The target was large ribosomal subunit protein bL17 from Mycoplasmatota: MANPKQLFRRNSEWWNHVERSLVTDVIIHSEITTTLERAKRIKSKIDKMIALGKINTLSSRRQAIKYLINKPSKDPKKDAVQYLFSVVAPKYKDRNGGYTRIIKVANRKGDNAKMAIIQLV

The starting design was a 79-residue minibinder: DRDFREASREITRDHRQSVRNSRAERGSLEQLILINERFIEQMRDVIKLYIEDIRQGRPGGRERERERERERERDHHHH

The site combined a helical patch of the target, including Leu58, Arg61, Arg62 and Ile65, with a loop running through Asn70, Pro76 and Asp79 toward Gln82. The binder's first helix ran from target Leu58 to Asn70, and its second reached from the loop back to Leu58. All structures and outcomes here were computed, and none was checked by experiment. Every replacement was made in the binder, on the best design so far.

Asp3Tyr ranked far lower than the starting design and was dropped. In the first helix, Asp3 had rested against target Leu58 and Ser59 and formed a salt bridge with Arg62. The variant could not be placed reliably on the target, so a poor fit for the bulky ring was only a possible explanation.

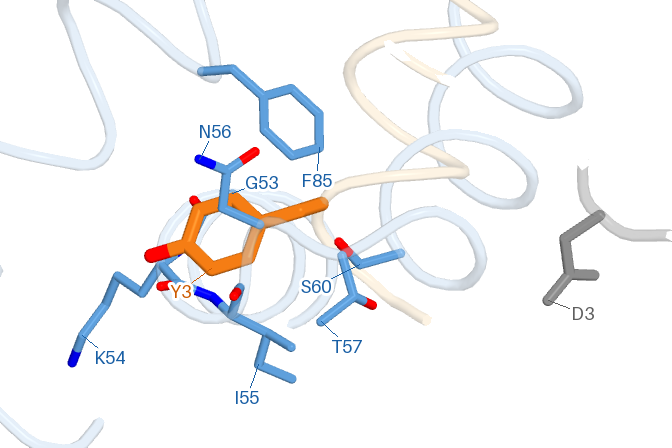
Asp3Tyr is overlaid on the earlier pose, with the old side chain gray, the new one orange and target residues, including Ile55, Asn56 and Thr57, blue. Each close-up shows one of several predicted models, with close polar atoms joined by dashes; the description keeps to bonds found in a majority of the models.

Asp3Lys + Ala7Leu underperformed the start in silico and was also discarded. Both original residues had touched target Arg62, and the new binding arrangement was uncertain. Lysine may have repelled that arginine, or leucine may have crowded it, but the two effects could not be separated.

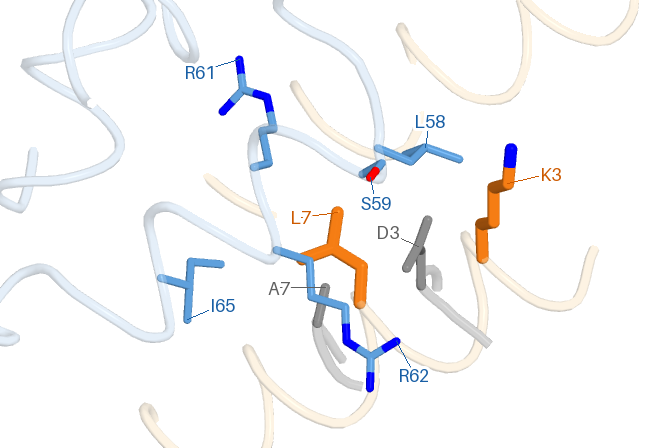
Asp3Lys + Ala7Leu is shown beside target Leu58, Ser59, Arg62 and Ile65.

With Gln42Asn, predicted binding was stronger, and this became the best design so far. In the second helix, Gln42 had hydrogen-bonded to target Asp79 while pressing against both Asp79 and Gln82. Asparagine kept the hydrogen bond and the Gln82 contact but no longer pressed on Asp79. It carries the same amide on a chain one carbon shorter, which perhaps sat more comfortably against the loop.

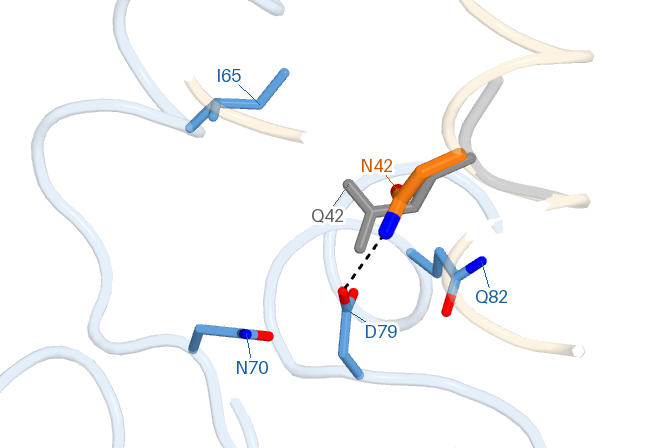
Gln42Asn appears with target Asp79 and Gln82.

Glu37Arg + Leu49Tyr gave much lower predicted affinity and was left behind. In the second helix, Glu37 had only grazed target Lys77, whereas Leu49 had nestled against target Leu58 and Arg61. No dependable model of the complex emerged. Either a positive charge near the lysine or an oversized ring could have been responsible.

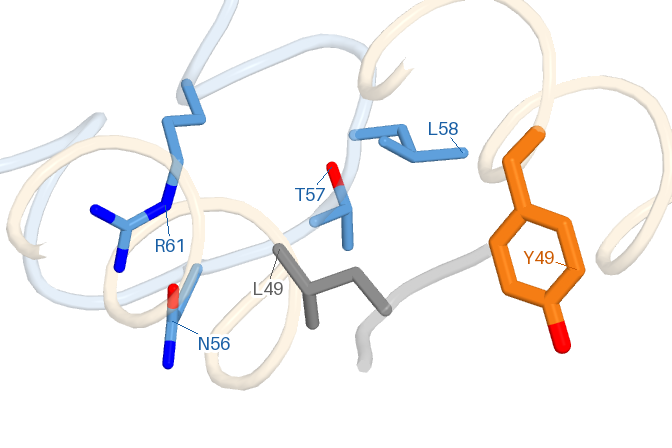
Leu49Tyr is overlaid on the earlier pose among target Asn56, Thr57, Leu58 and Arg61.

Arg38Asp ranked far lower and was not kept. From the second helix, Arg38 had stretched along target Lys77, Lys78 and Asp79 and hydrogen-bonded to the backbone of Pro76. The variant's placement was too uncertain to interpret, but a short, acidic side chain would probably lose that reach and hydrogen bond, and might repel target Asp79.

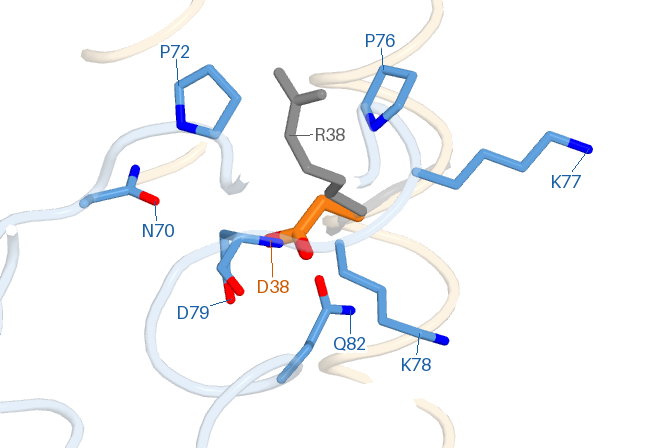
Arg38Asp is overlaid on the earlier pose beside the target loop from Pro76 to Asp79.

Predicted binding was much weaker with Asn42Met, so asparagine stayed. Methionine has no amide to reproduce the hydrogen bond to target Asp79, and it would bring a longer, greasy chain into a polar spot. This reading was an inference, since the complex could not be modelled with confidence.

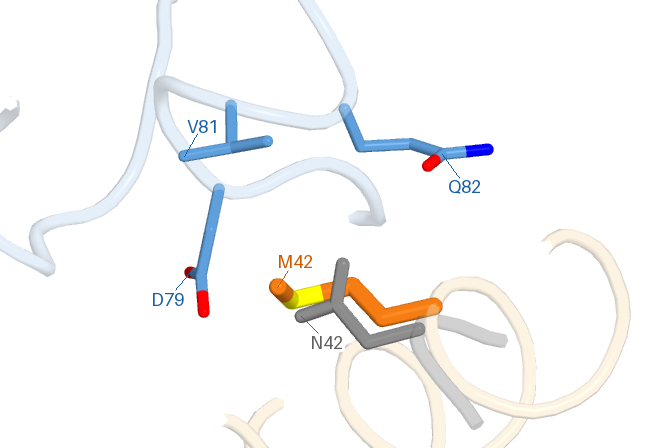
Asn42Met is drawn with target Asp79, Val81 and Gln82.

Asp14Tyr underperformed in silico and was set aside. At this first-helix position, both residues lay against target Asn70 and hydrogen-bonded to it through their own backbone. The ring gained no new partner, and the contacts did not explain the decline.

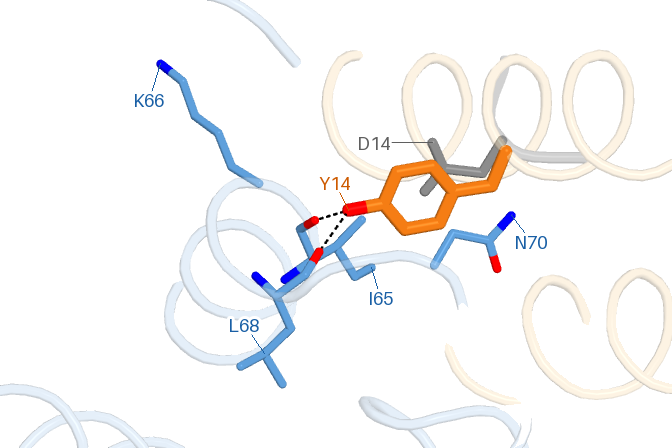
Asp14Tyr is shown near target Ile65, Lys66, Leu68 and Asn70.

Glu10Leu ranked far higher and joined Asn42 in the best design so far. In the first helix, Glu10 had leaned on target Ile65. Leucine kept that contact and also reached Lys66. A hydrophobic side chain likely suited the isoleucine and the lysine's carbon stem better than a carboxylate, which is costly to shield from water. The gain came even though binder Glu6 lost its salt bridge to target Arg62.

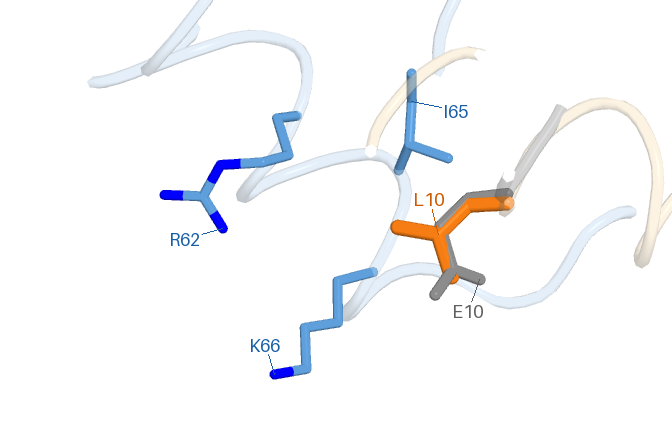
Glu10Leu appears beside target Arg62, Ile65 and Lys66.

Asp3Leu + Leu49Gln lowered predicted affinity and was dropped. Leu3 still touched target Leu58, Ser59 and Arg62 but could not form the salt bridge. Gln49 gave up contact with target Arg61 and gained a hydrogen bond to the backbone of Asn56. Elsewhere, binder Glu6 regained its salt bridge and binder Asp53 hydrogen-bonded to the backbone of target Leu58. These additions apparently did not compensate, and neither replacement could be blamed alone.

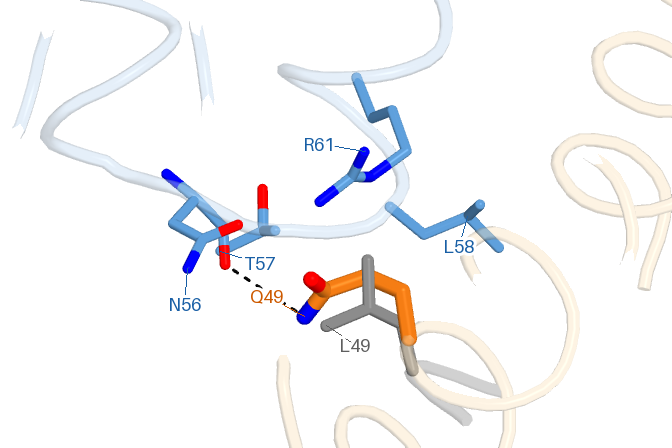
Leu49Gln is drawn with target Asn56, Thr57, Leu58 and Arg61.

Asp14Lys + Glu41Gly outperformed the best design so far in silico, and both replacements were carried forward. Lys14 preserved the contacts with target Asn70, lay along Ile65 and hydrogen-bonded to the backbones of Ile65 and Leu68. Binder Phe4 also settled against target Leu58, while position 41 in the second helix only brushed target Gln82 before and after. Lysine's long reach to backbone carbonyls offered a plausible explanation, although its contribution was not isolated.

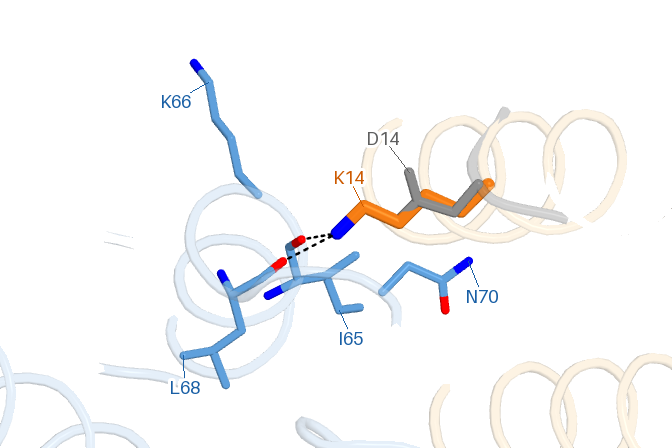
Asp14Lys is shown with target Ile65, Lys66, Leu68 and Asn70.

Gly41Leu ranked lower, so glycine remained. Leucine merely skimmed target Lys77 and Gln82, and binder Arg38 lost its contact with target Pro72. The larger side chain may have disturbed the nearby fit against the loop while burying little of its own surface.

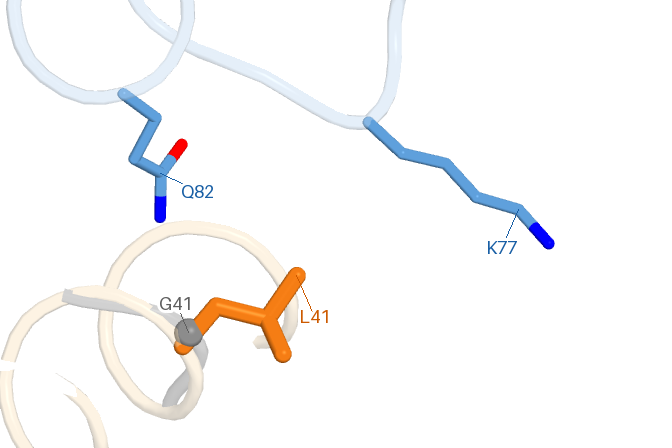
Gly41Leu appears near target Lys77 and Gln82.

Leu49His left predicted binding about the same and was not adopted. Histidine retained leucine's contacts with target Thr57, Leu58 and Arg61 and added hydrogen bonds to Asn56 and Arg61, but binder Phe4 lost touch with target Leu58. The gains and losses may have cancelled.

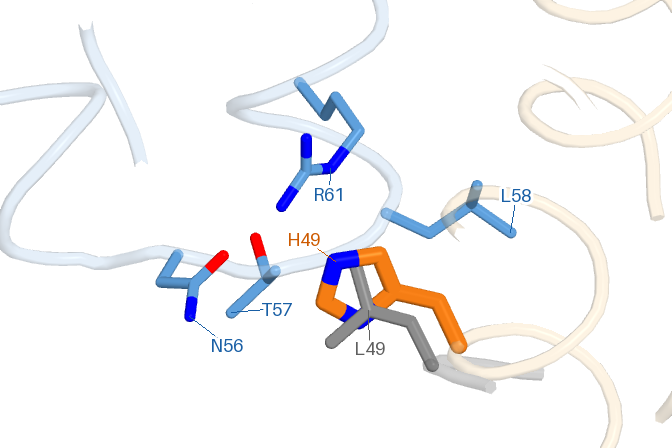
Leu49His is shown among target Asn56, Thr57, Leu58 and Arg61.

Asp3Ser ranked about level with the best design so far, which kept its aspartate. Serine touched only target Leu58, giving up Ser59 and the salt bridge to Arg62. That salt bridge therefore seemed dispensable in this design, at least with a small residue in its place.

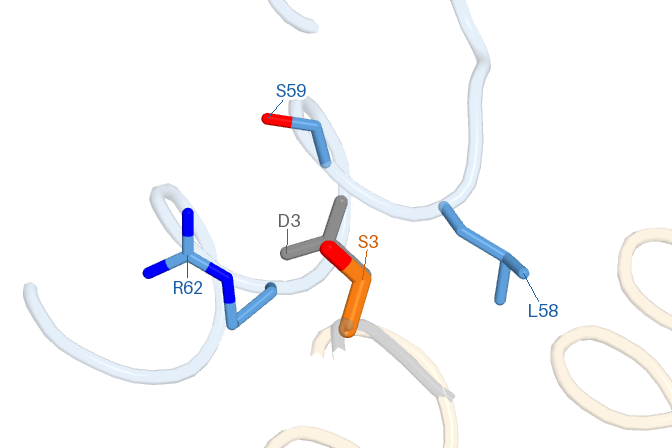
Asp3Ser is drawn beside target Leu58, Ser59 and Arg62.

Predicted affinity was also essentially unchanged with Asp3Glu, and aspartate again stayed. Glutamate maintained the existing contacts, including the salt bridge, and additionally rested against target Arg62. The extra length was accommodated without evident benefit.

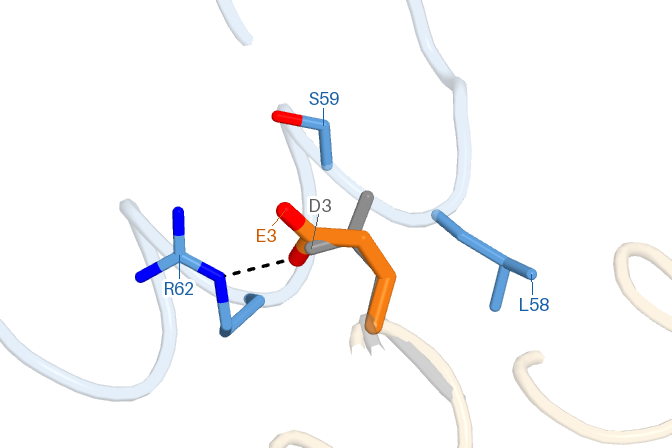
Asp3Glu appears with target Leu58, Ser59 and Arg62.

Ser18Asp made no appreciable difference in silico and was not carried forward. Either residue hydrogen-bonded from the first helix to target Asn70, whose amide can partner both a hydroxyl and a carboxylate. Binder Leu34 gained contact with target Lys77, while the backbone of binder Lys14 lost its hydrogen bond to target Asn70.

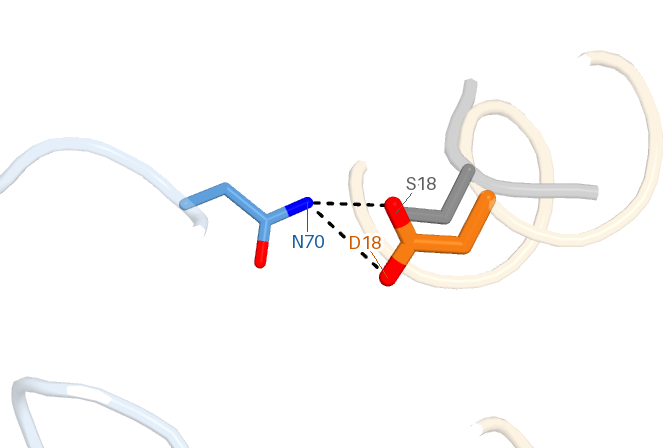
Ser18Asp is shown next to target Asn70.

Asn42Gln, a return to the starting residue, weakened predicted binding and was rejected. Glutamine kept the hydrogen bond to target Asp79 and pressed against that residue once more. The backbone of binder Arg38 lost its hydrogen bond to target Gln82, and binder Lys14 came close to the similarly charged target Arg20. One extra carbon thus seemed enough to shift other parts of the interface.

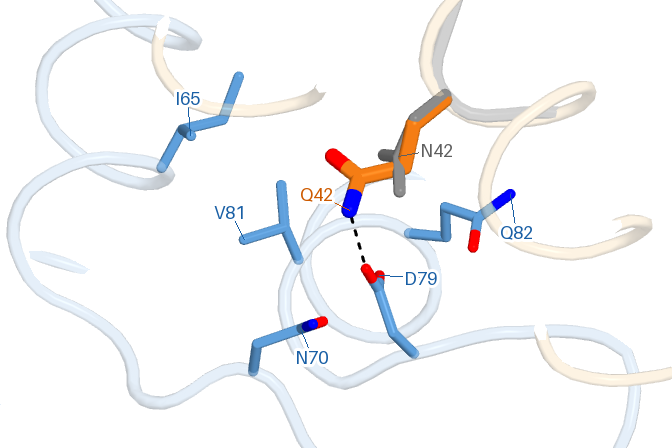
Asn42Gln is drawn with target Asp79, Val81 and Gln82.

Asn42Arg ranked far lower, leaving asparagine in place. Arginine exchanged the hydrogen bond for a salt bridge with target Asp79 and lay against Asp79, Val81 and Gln82, while binder Lys14 again approached target Arg20. As with glutamine and methionine, excess length was a likely problem, and a complementary charge did not overcome it.

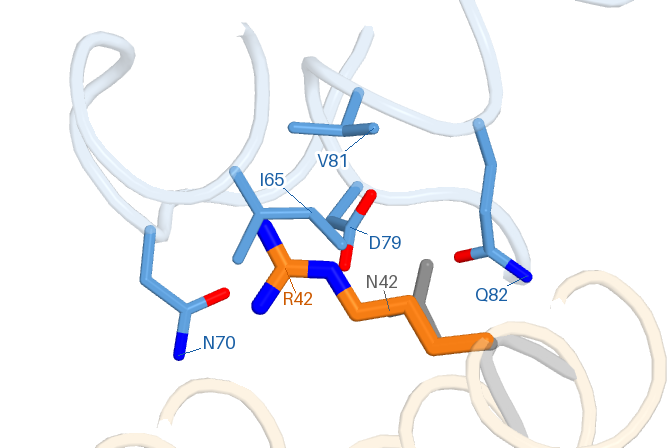
Asn42Arg appears beside target Asp79, Val81 and Gln82.

With Leu49Ser, predicted affinity held roughly steady, and leucine was retained. Serine still touched target Leu58, lost Thr57 and hydrogen-bonded to Arg61 instead of resting against it. Binder Phe4 lost its contact with target Leu58. A polar interaction could apparently substitute for some of the packing here.

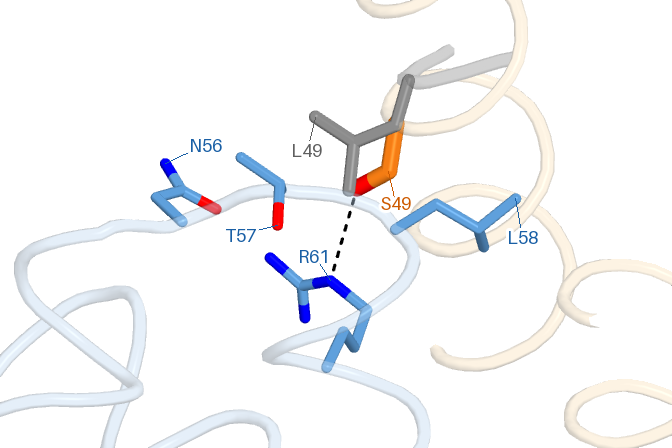
Leu49Ser is shown with target Asn56, Thr57, Leu58 and Arg61.

Arg38Lys underperformed in silico and was not kept. Lysine preserved the hydrogen bonds to target Pro76 and Gln82 and the contacts with Lys77 and Lys78, but lost Pro72 and Asp79. Binder Lys14 also lost its backbone hydrogen bond to target Asn70. Positive charge alone seemed insufficient, perhaps because arginine's broad, flat tip covered more of the loop.

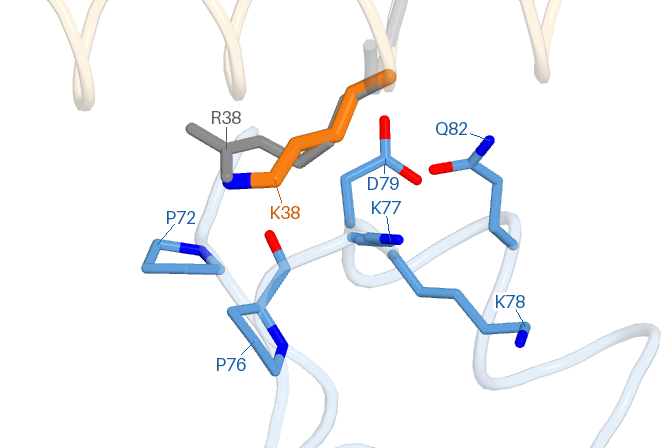
Arg38Lys is drawn against target Pro72, Pro76, Lys77, Lys78, Asp79 and Gln82.

The best design overall carried Glu10Leu + Asp14Lys + Glu41Gly + Gln42Asn, ranked far higher than the start and had a confidently predicted interface: DRDFREASRLITRKHRQSVRNSRAERGSLEQLILINERFIGNMRDVIKLYIEDIRQGRPGGRERERERERERERDHHHH

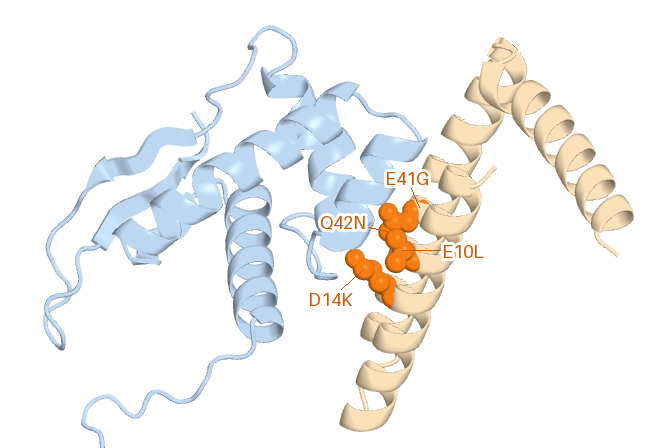
The whole complex is shown with the target pale blue, the binder pale orange and the side chains that differ from the start as orange spheres.

Along the binder's first helix, the predictions favored a hydrophobic leucine at position 10 against target Ile65 and Lys66, the single replacement with the largest gain. They also favored Lys14 reaching the target backbone at Ile65 and Leu68, although it was tested only together with Gly41. Along the second helix, they favored arginine at 38 spread across the target loop and a short amide, asparagine, at 42 to meet target Asp79. Binder Phe4 and Tyr50 against target Leu58, and binder Asp45 paired with target Arg61, also belonged to the modelled interface but were never varied.

Other binder positions were more forgiving: aspartate, serine or glutamate served at 3, serine or aspartate at 18, and leucine, histidine or serine at 49. The predictions argued against tyrosine at 3 or 14, leucine at 41, aspartate or lysine at 38, and longer side chains at 42. Across these designs, an added hydrogen bond or salt bridge did not by itself ensure stronger predicted binding, and a side chain's size and shape appeared to matter at least as much.